# Reshaping an antibody's contacts with RecX

The starting design is an antibody Fv that lies across the helices of RecX, a regulatory protein from Eubacteriales. All structures and outcomes here are predicted, not measured, and real binding may differ.

RecX: MSRLTGNETTEELEKKAKQQAMVLLQRMDRTEAELRQKLKEKGYPIQAEDCAVNYVKAYHYIDDERYARHYIERNQKKKGRRLIQIELEKKGIDPLIINKCMDITEDTEWNAVVELLEKKTKGRLPQNEKEEQRLYAYCIRRGFPFGVVKSAMQHWNETVEIRQENV

Starting design: VH: EVQLVESGGGLVQPGGSLRLSCAASGFKIRYYDIHWVRQAPGKGLEWVASIWPYFGLSYYADSVKGRFTISADTSKNTAYLQMNSLRAEDTAVYYCARDDDEDLMGMAYWGQGTLVTVSS VL: DIQMTQSPSSLSASVGDRVTITCRASQSFDIDVAWYQQKPGKAPKLLIYSTSTLHSGVPSRFSGSRSGTDFTLTISSLQPEDFATYYCQQDEDIPGTFGQGTKVEIK

Structure prediction before any mutation:
């Protein structure tokens, strides 16, 4: 990869920016905002950045909707919708695209919380109100809606109580 | 460039109040946990309070609960720690910190700290 | 709050030595630990998060591991710039408590 010398013509900058974009995309899928940030870090001016980004968009080498759908699919069993939302916004994806892609069902989230609680506690019930509040907070910080967490925790508590009673 | 700058420290009498500010640049505080961590002279680190403005969640150490209030003004990109009913044991350097971009773990970015001295 | 008991409180070692610092959690919910380095008059610097993941820019001589409720920071070959105090922090429940610190001094 040729480094920028500071003497490049506009056409040379645009060509080098396209080449750099393709190198960056060979390693992983990226959002438009991330690609723009990487090109800016490499010293490309906005005109070359726009040229490269438009090029890779036209050929679907980047696609924020595709990125969002894959991110949601990959994370929906370990993260709640609220955390996935904020993470995609941090990556610079338009909230309208995120909302269009956010198809996580309440059942998916509910099951994810039950699994999270089992892993986190190793089957032990909270011993007091403070421990219970910590579990709620932990699930909320993982992005799950309060109502889903409440329902899942109630079910999980009953499940563990039944196990202990069958000893 | 991510930066956090604390201000508002100073000398105050026991029972008094101070408000610390944590001015952020290079990121939007709305999307991150912002933490206050203090360190008494010659002592270790002590977590004080945290806020995640996006979720509207605030948390406090037992030692400050009821006396300190953490808040954020996302329009000014600034977090605050309101400290009331100050005691000598609250004397410390107060740092603000932000979590890492990749995960909720770890306080990756720290300010320089601001000194609070509580003494008669 | 979860207590993080850090040991030793201080140690002396020579350049090139392997240094191990241990942090024990008082509760055994599945937690993660972060490790920080702090030099006098400076803010802490994140070394490791999620128990074993090296933060960007941290030398590979630093590593983290766990065994049950015991968490370990290892410096494989101590360097002169590693003189500092090291802290562990529990950071997966409500924002977490720190260990008491371990001061590392060179002989």

Antibody residues are tagged HC (heavy chain) or LC (light chain) and numbered sequentially along each chain; untagged residues belong to RecX. The HC loops cover Arg82 to Lys90 and reach Arg141, while the LC loops meet Lys120, Leu135 and Tyr138. Each variant is built on and compared with the reference, the best design so far.

## 1. HC 31 and 104, LC 27 and 95

What is HC Tyr31→Asp + HC Leu104→Trp + LC Gln27→Trp + LC Pro95→Trp expected to do to target engagement? HC Tyr31 hydrogen-bonds to Glu89 and HC Leu104 touches Leu83; the LC pair contributes little contact.

Predicted engagement is about unchanged, and the reference stays. The tryptophans reach Arg134, Arg141 and Arg142, but HC Asp31 loses Glu89 and LC Asp93 loses its Lys120 salt bridge. Gains and losses may cancel.

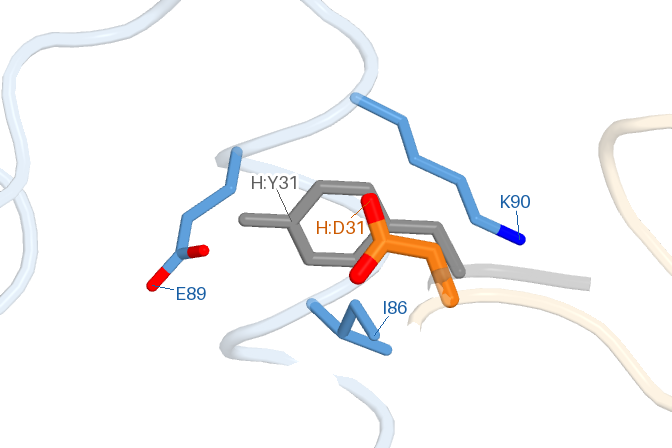
HC Tyr31→Asp near Ile86, Glu89 and Lys90, with the old side chain gray, the new one orange and target residues blue. These views use one predicted model apiece and draw its polar contacts as dashes; the discussion ignores those that don't recur across predictions.

## 2. HC 33, LC 92

Is HC Asp33→Glu + LC Glu92→Asp predicted to bind less well than the reference? HC Asp33 pairs with Arg141, and LC Glu92 hydrogen-bonds to Tyr138.

No, it is predicted to bind better and becomes the reference. HC Glu33 keeps Arg141, while the shorter LC Asp92 forms a salt bridge with Lys120 and a backbone hydrogen bond to Arg142. Both charges are preserved, so their placement probably matters, though either replacement could be responsible.

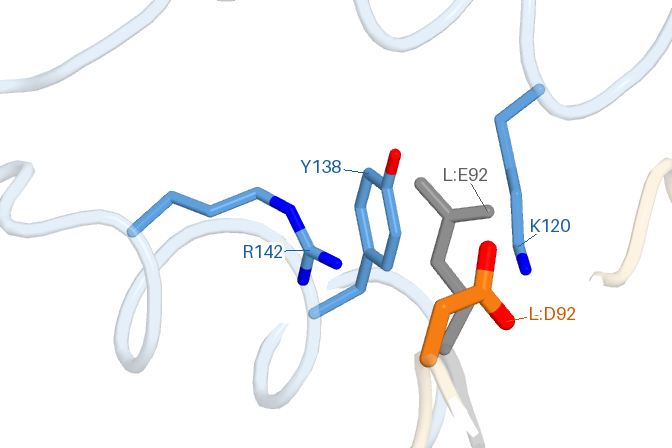
LC Glu92→Asp with Lys120, Tyr138 and Arg142.

## 3. HC 31, LC 51, 92 and 94

True or false: HC Tyr31→Lys + LC Thr51→Ser + LC Asp92→Phe + LC Ile94→Tyr boosts computed affinity? HC Tyr31 bonds to Glu89, LC Asp92 pairs with Lys120, LC Ile94 touches Arg141, and LC Thr51 has no lasting contact.

False; predicted affinity drops. The new rings reach Leu135 and Ala137, apparently too little to repay the lost bonds to Lys120 and Glu89. HC Lys31 also brings positive charge near Lys90.

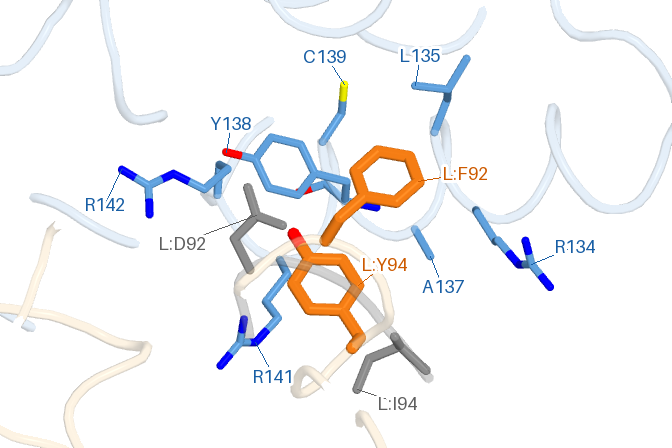
LC Asp92→Phe + LC Ile94→Tyr near Leu135, Ala137 and Arg141.

## 4. LC 31 and 93

How does LC Ile31→Thr + LC Asp93→Phe affect modelled affinity? LC Ile31 grazes Lys120, and LC Asp93 forms a salt bridge with it.

Predicted affinity increases, and both replacements enter the reference. LC Phe93 rests against Lys120, Arg134 and Tyr138, while LC Thr31 remains marginal. The ring is the likelier cause: lysine and arginine offer long, partly nonpolar side chains to lie against, and LC Asp92 still supplies a countercharge.

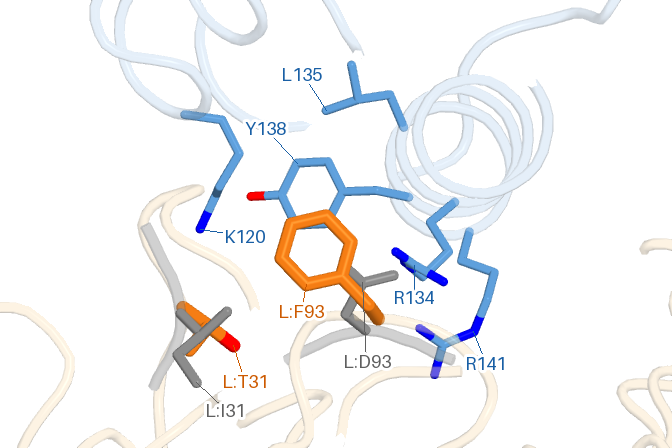
LC Asp93→Phe + LC Ile31→Thr with Lys120, Arg134 and Tyr138.

## 5. HC 31, LC 28

Is HC Tyr31→Asn + LC Ser28→Glu expected to gain or lose affinity? HC Tyr31 touches Ile86 and Lys90 and bonds to Glu89; LC Ser28 bonds to Arg124.

Neither, by prediction, so the reference stays. HC Asn31 retains Ile86 and Lys90, while LC Glu28 only brushes Lys122 and Arg124. The lost hydrogen bonds seem dispensable, perhaps because water can substitute for them.

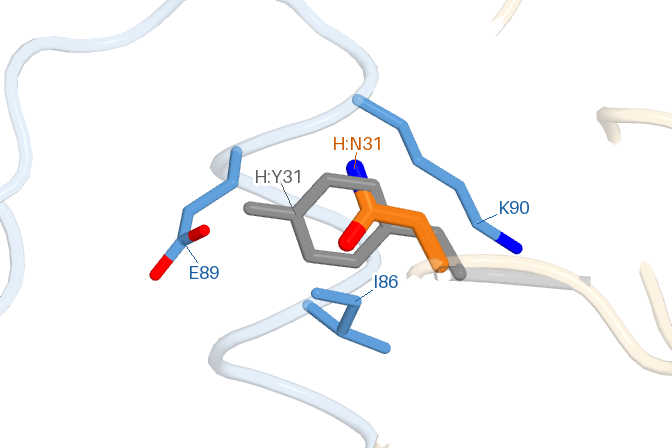
HC Tyr31→Asn beside Ile86, Glu89 and Lys90.

## 6. HC 31, 32 and 55, LC 30

Does computed binding rise after HC Tyr31→Phe + HC Tyr32→Arg + HC Phe55→Lys + LC Asp30→His? Both tyrosines touch Lys90, HC Phe55 covers Arg82, Leu83 and Ile86, and LC Asp30 hydrogen-bonds to Lys120, including backbone to backbone.

No, predicted binding falls sharply, and the antibody cannot be placed reliably. With no contacts to read, the cause is uncertain, but adding positive charges and removing an acid plausibly suits this basic surface poorly.

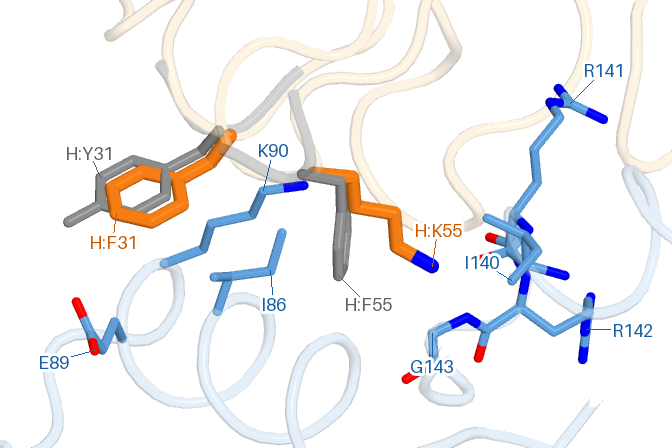
HC Phe55→Lys + HC Tyr31→Phe near Ile86, Lys90 and Arg141, with the variant laid onto the earlier pose.

## 7. HC 31 and 54, LC 30 and 92

What follows for modelled engagement from HC Tyr31→Arg + HC Tyr54→Asp + LC Asp30→Tyr + LC Asp92→Trp? Both tyrosines lie against Ile86, and both aspartates hold Lys120.

Predicted engagement is far weaker, and the pose shifts. HC Arg31 scarcely reaches RecX, HC Asp54 loses contact, and LC Tyr30 moves to Lys122 and Arg124. LC Trp92 touches Lys120 but cannot balance its charge. Loosening both chains' footholds together probably explains the size of the loss.

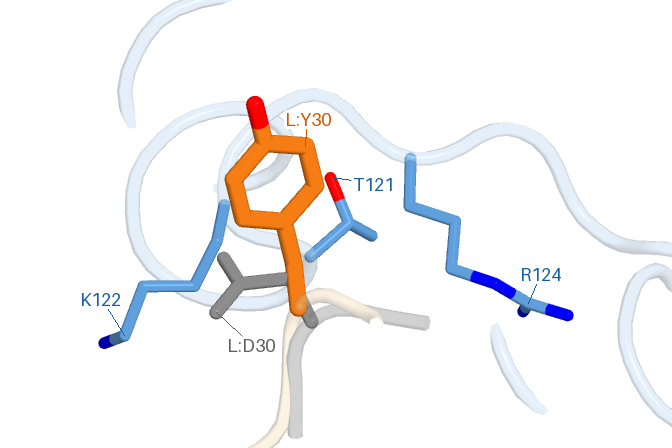
LC Asp30→Tyr near Thr121, Lys122 and Arg124, with the old binder laid onto the new pose.

## 8. HC 59 and 104, LC 28 and 93

Is HC Tyr59→Phe + HC Leu104→Pro + LC Ser28→Asp + LC Phe93→Ile predicted to bind less well? HC Tyr59 touches Ala137 and Arg141, HC Leu104 touches Leu83 and Arg142, LC Ser28 bonds to Arg124, and LC Phe93 spans Lys120, Arg134 and Tyr138.

Yes, it is expected to bind less well. HC Phe59 keeps its partners, but HC Pro104 disengages and LC Ile93 retains only Arg134. These losses apparently outweigh a new salt bridge from LC Asp28 to Lys122.

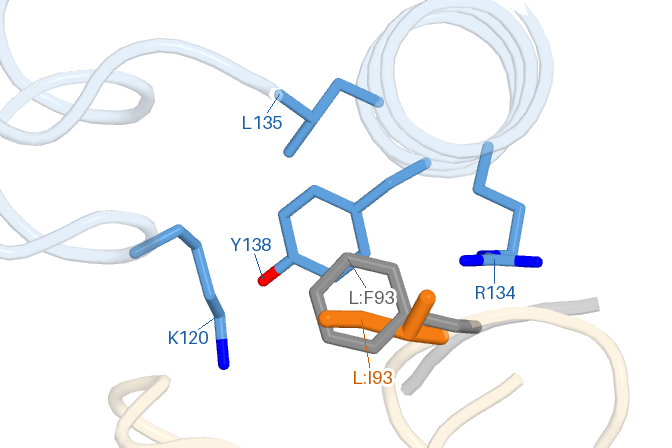
LC Phe93→Ile with Lys120, Arg134 and Tyr138.

## 9. HC 55, LC 30

Is it true that HC Phe55→Ser + LC Asp30→Pro raises computed affinity? HC Phe55 covers the patch around Leu83 and Ile86, and LC Asp30 bonds to Lys120.

No, predicted affinity drops steeply. HC Ser55 only skims Arg82, and LC Pro30 touches Thr121 instead of Lys120. Serine is probably too small for its patch, while proline has neither an acidic group nor a backbone NH to donate.

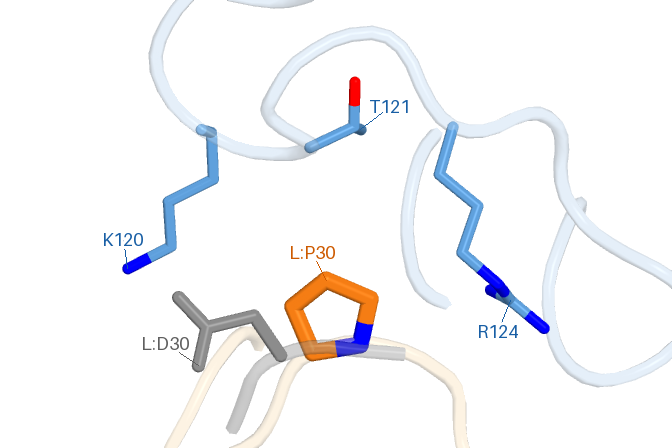
LC Asp30→Pro near Lys120, Thr121 and Arg124, with the old binder laid onto the new pose.

## 10. HC 55, LC 29

What effect has HC Phe55→Ile + LC Phe29→Asn on predicted affinity? HC Phe55 meets Arg82, Leu83, Ile86 and Gly143; LC Phe29 nestles among Thr121, Arg124, Pro126, Glu131 and Leu135.

Computed affinity decreases. HC Ile55 still touches Arg82 and Ile86, whereas LC Asn29 just grazes Lys120 and Arg124. Vacating the LC ring's niche looks the greater cost, although the replacements are not tested separately.

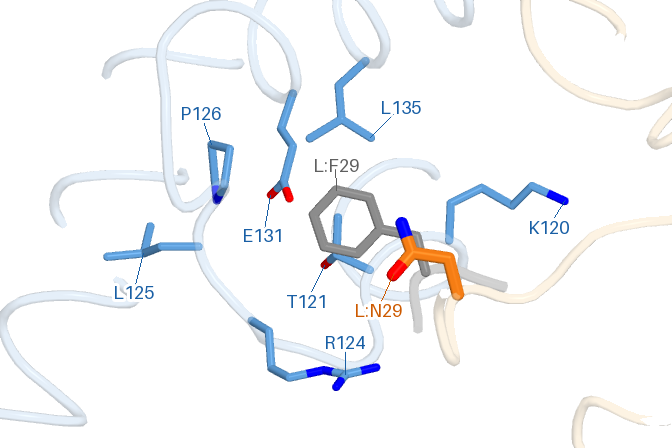
LC Phe29→Asn with Thr121, Pro126, Glu131 and Leu135.

## 11. HC 59, LC 28

Is modelled affinity lost or gained with HC Tyr59→Phe + LC Ser28→Leu? HC Tyr59 lies against Ala137 and Arg141, and LC Ser28 bonds to Arg124.

The prediction shows neither gain nor loss, and the reference stays. HC Phe59 preserves the ring's contacts, while LC Leu28 merely brushes Arg124. Neither hydroxyl seems essential, which also makes HC Phe59 an unlikely cause of variant 8's decline.

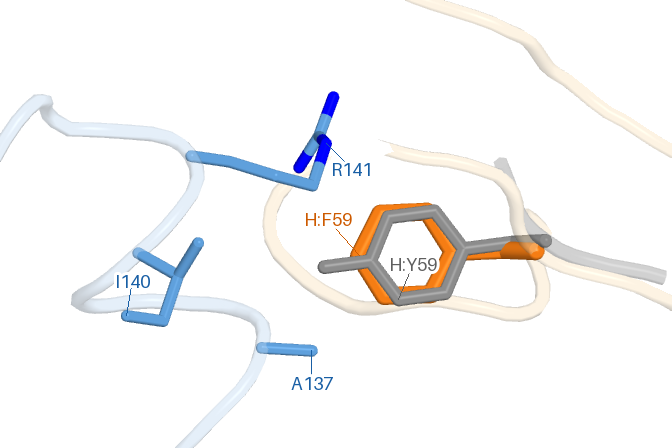
HC Tyr59→Phe beside Ala137, Ile140 and Arg141.

## 12. HC 29, 55, 103 and 105

Is binding expected to rise after HC Ile29→Leu + HC Phe55→Leu + HC Asp103→Thr + HC Met105→Ser? Only HC Phe55 touches RecX consistently, around Arg82 and Ile86.

Yes, predicted binding rises, and this becomes the reference. HC Leu55 keeps Arg82 and Ile86 and adds a backbone hydrogen bond to Arg82, while neighboring HC Tyr54 gains Gln85 and a bond to Glu89. Leucine may let the loop settle better, but the other replacements, still out of contact, could act through loop shape.

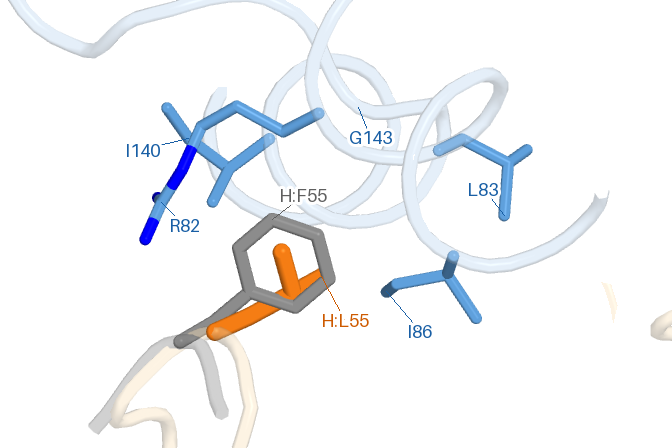
HC Phe55→Leu with Arg82, Leu83 and Ile86.

## 13. HC 52, LC 94

What is the expected consequence of HC Trp52→Tyr + LC Ile94→Asp for engagement? HC Trp52 spans Leu83, Ile86 and Arg141, and LC Ile94 also touches Arg141.

Predicted engagement weakens. HC Tyr52 reaches only Leu83, and LC Asp94 hardly meets Arg141, forming no salt bridge. That arginine, already paired with HC Glu33, seems better served by close nonpolar contact than by another acid.

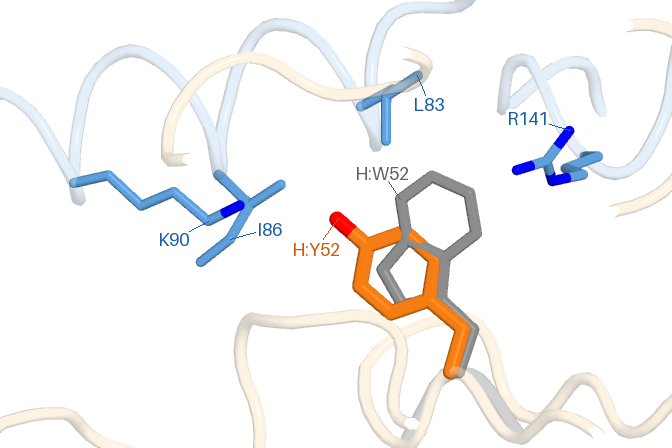
HC Trp52→Tyr with Leu83, Ile86 and Arg141.

## 14. HC 31 and 57

Would HC Tyr31→Arg + HC Leu57→Met be expected to bind less well than the reference? HC Tyr31 touches Ile86, Glu89 and Lys90; HC Leu57 touches Ile140 and Phe146.

Yes, predicted binding is weaker. HC Arg31 loses Glu89, as does HC Tyr54, and HC Met57 loses Phe146. Since HC Asn31 was tolerated without Glu89, positive charge beside Lys90 or the reduced nonpolar contact is a likelier explanation.

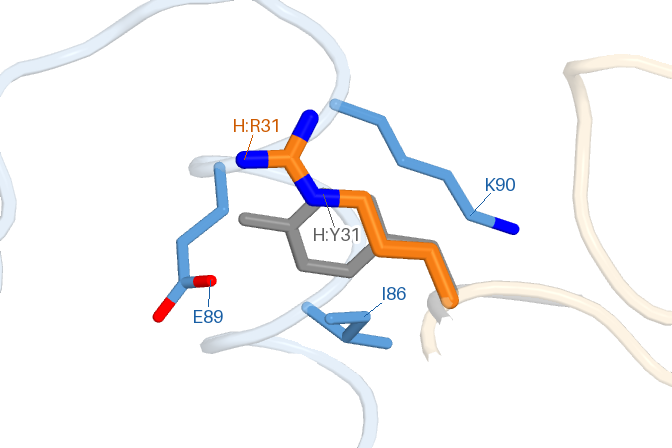
HC Tyr31→Arg beside Ile86, Glu89 and Lys90.

## 15. HC 32, LC 93

True or false: HC Tyr32→His + LC Phe93→Val improves predicted affinity? HC Tyr32 rests on Lys90, and LC Phe93 on Lys120, Arg134 and Tyr138.

False; modelled affinity goes down. HC His32 nearly loses Lys90, and LC Val93, like isoleucine before it, keeps only Arg134. These smaller side chains apparently lack the reach of the original rings.

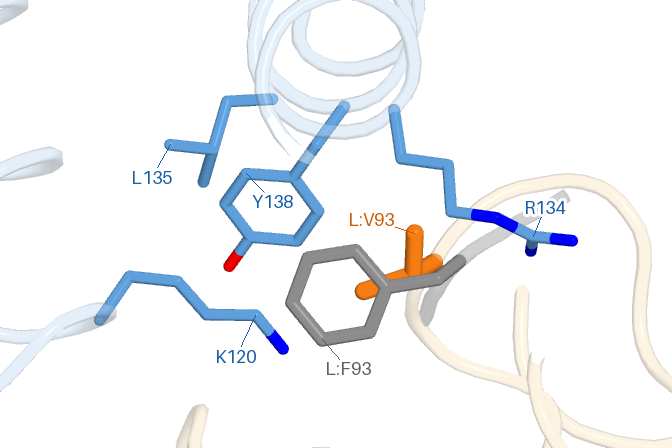
LC Phe93→Val with Lys120, Arg134 and Tyr138.

## 16. HC 54, LC 30

How does computed affinity respond to HC Tyr54→Met + LC Asp30→Tyr? HC Tyr54 lies along Gln85 and Ile86 and bonds to Glu89; LC Asp30 bonds to Lys120.

Predicted affinity decreases. HC Met54 keeps only Ile86, and LC Tyr30 makes no lasting contact. Every variant replacing LC Asp30 fares worse, suggesting that its hold on Lys120 matters, though it is never replaced alone.

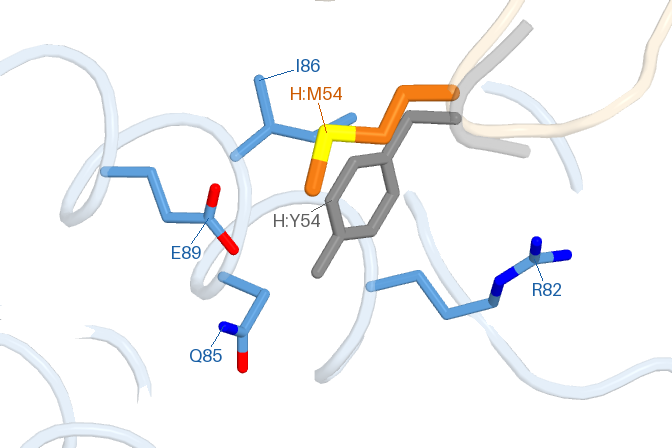
HC Tyr54→Met with Gln85, Ile86 and Glu89.

## What does RecX want from a binder?

The best design is variant 12, which also carries the replacements of variants 2 and 4. It is predicted to bind far better than the start, with a confidently modelled interface.

Its sequence: VH: EVQLVESGGGLVQPGGSLRLSCAASGFKLRYYEIHWVRQAPGKGLEWVASIWPYLGLSYYADSVKGRFTISADTSKNTAYLQMNSLRAEDTAVYYCARDDDETLSGMAYWGQGTLVTVSS VL: DIQMTQSPSSLSASVGDRVTITCRASQSFDTDVAWYQQKPGKAPKLLIYSTSTLHSGVPSRFSGSRSGTDFTLTISSLQPEDFATYYCQQDDFIPGTFGQGTKVEIK

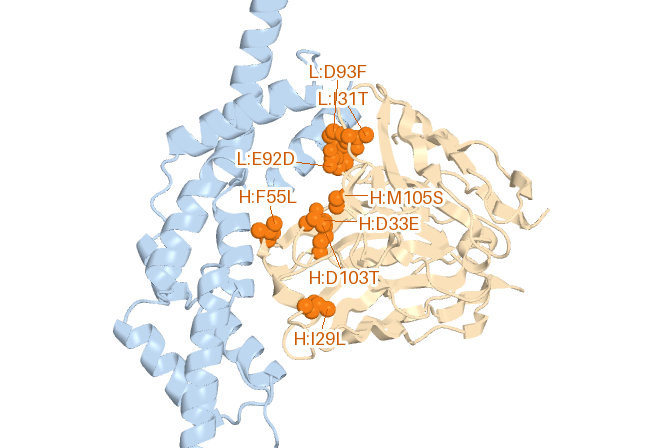
The final complex, with RecX pale blue, the antibody pale orange and side chains that differ from the start as orange spheres.

The predictions favor well-placed acids: LC Asp30 and LC Asp92 at Lys120, and HC Glu33 at Arg141. Around these they favor large rings, with LC Phe29 against Pro126 and Leu135, LC Phe93 spanning Lys120, Arg134 and Tyr138, and HC Trp52 and HC Tyr54 over Ile86. HC Leu55, HC Leu57 and LC Ile94 add nonpolar contact, and HC Tyr32 covers Lys90. There is some freedom at LC 28, HC 31 and HC 59.

They disfavor positive charge at HC 31, 32 or 55, bulky rings in place of the acids at Lys120, and smaller side chains at LC 29, LC 93 or HC 52. Because replacements always come in groups, each position's role remains an inference.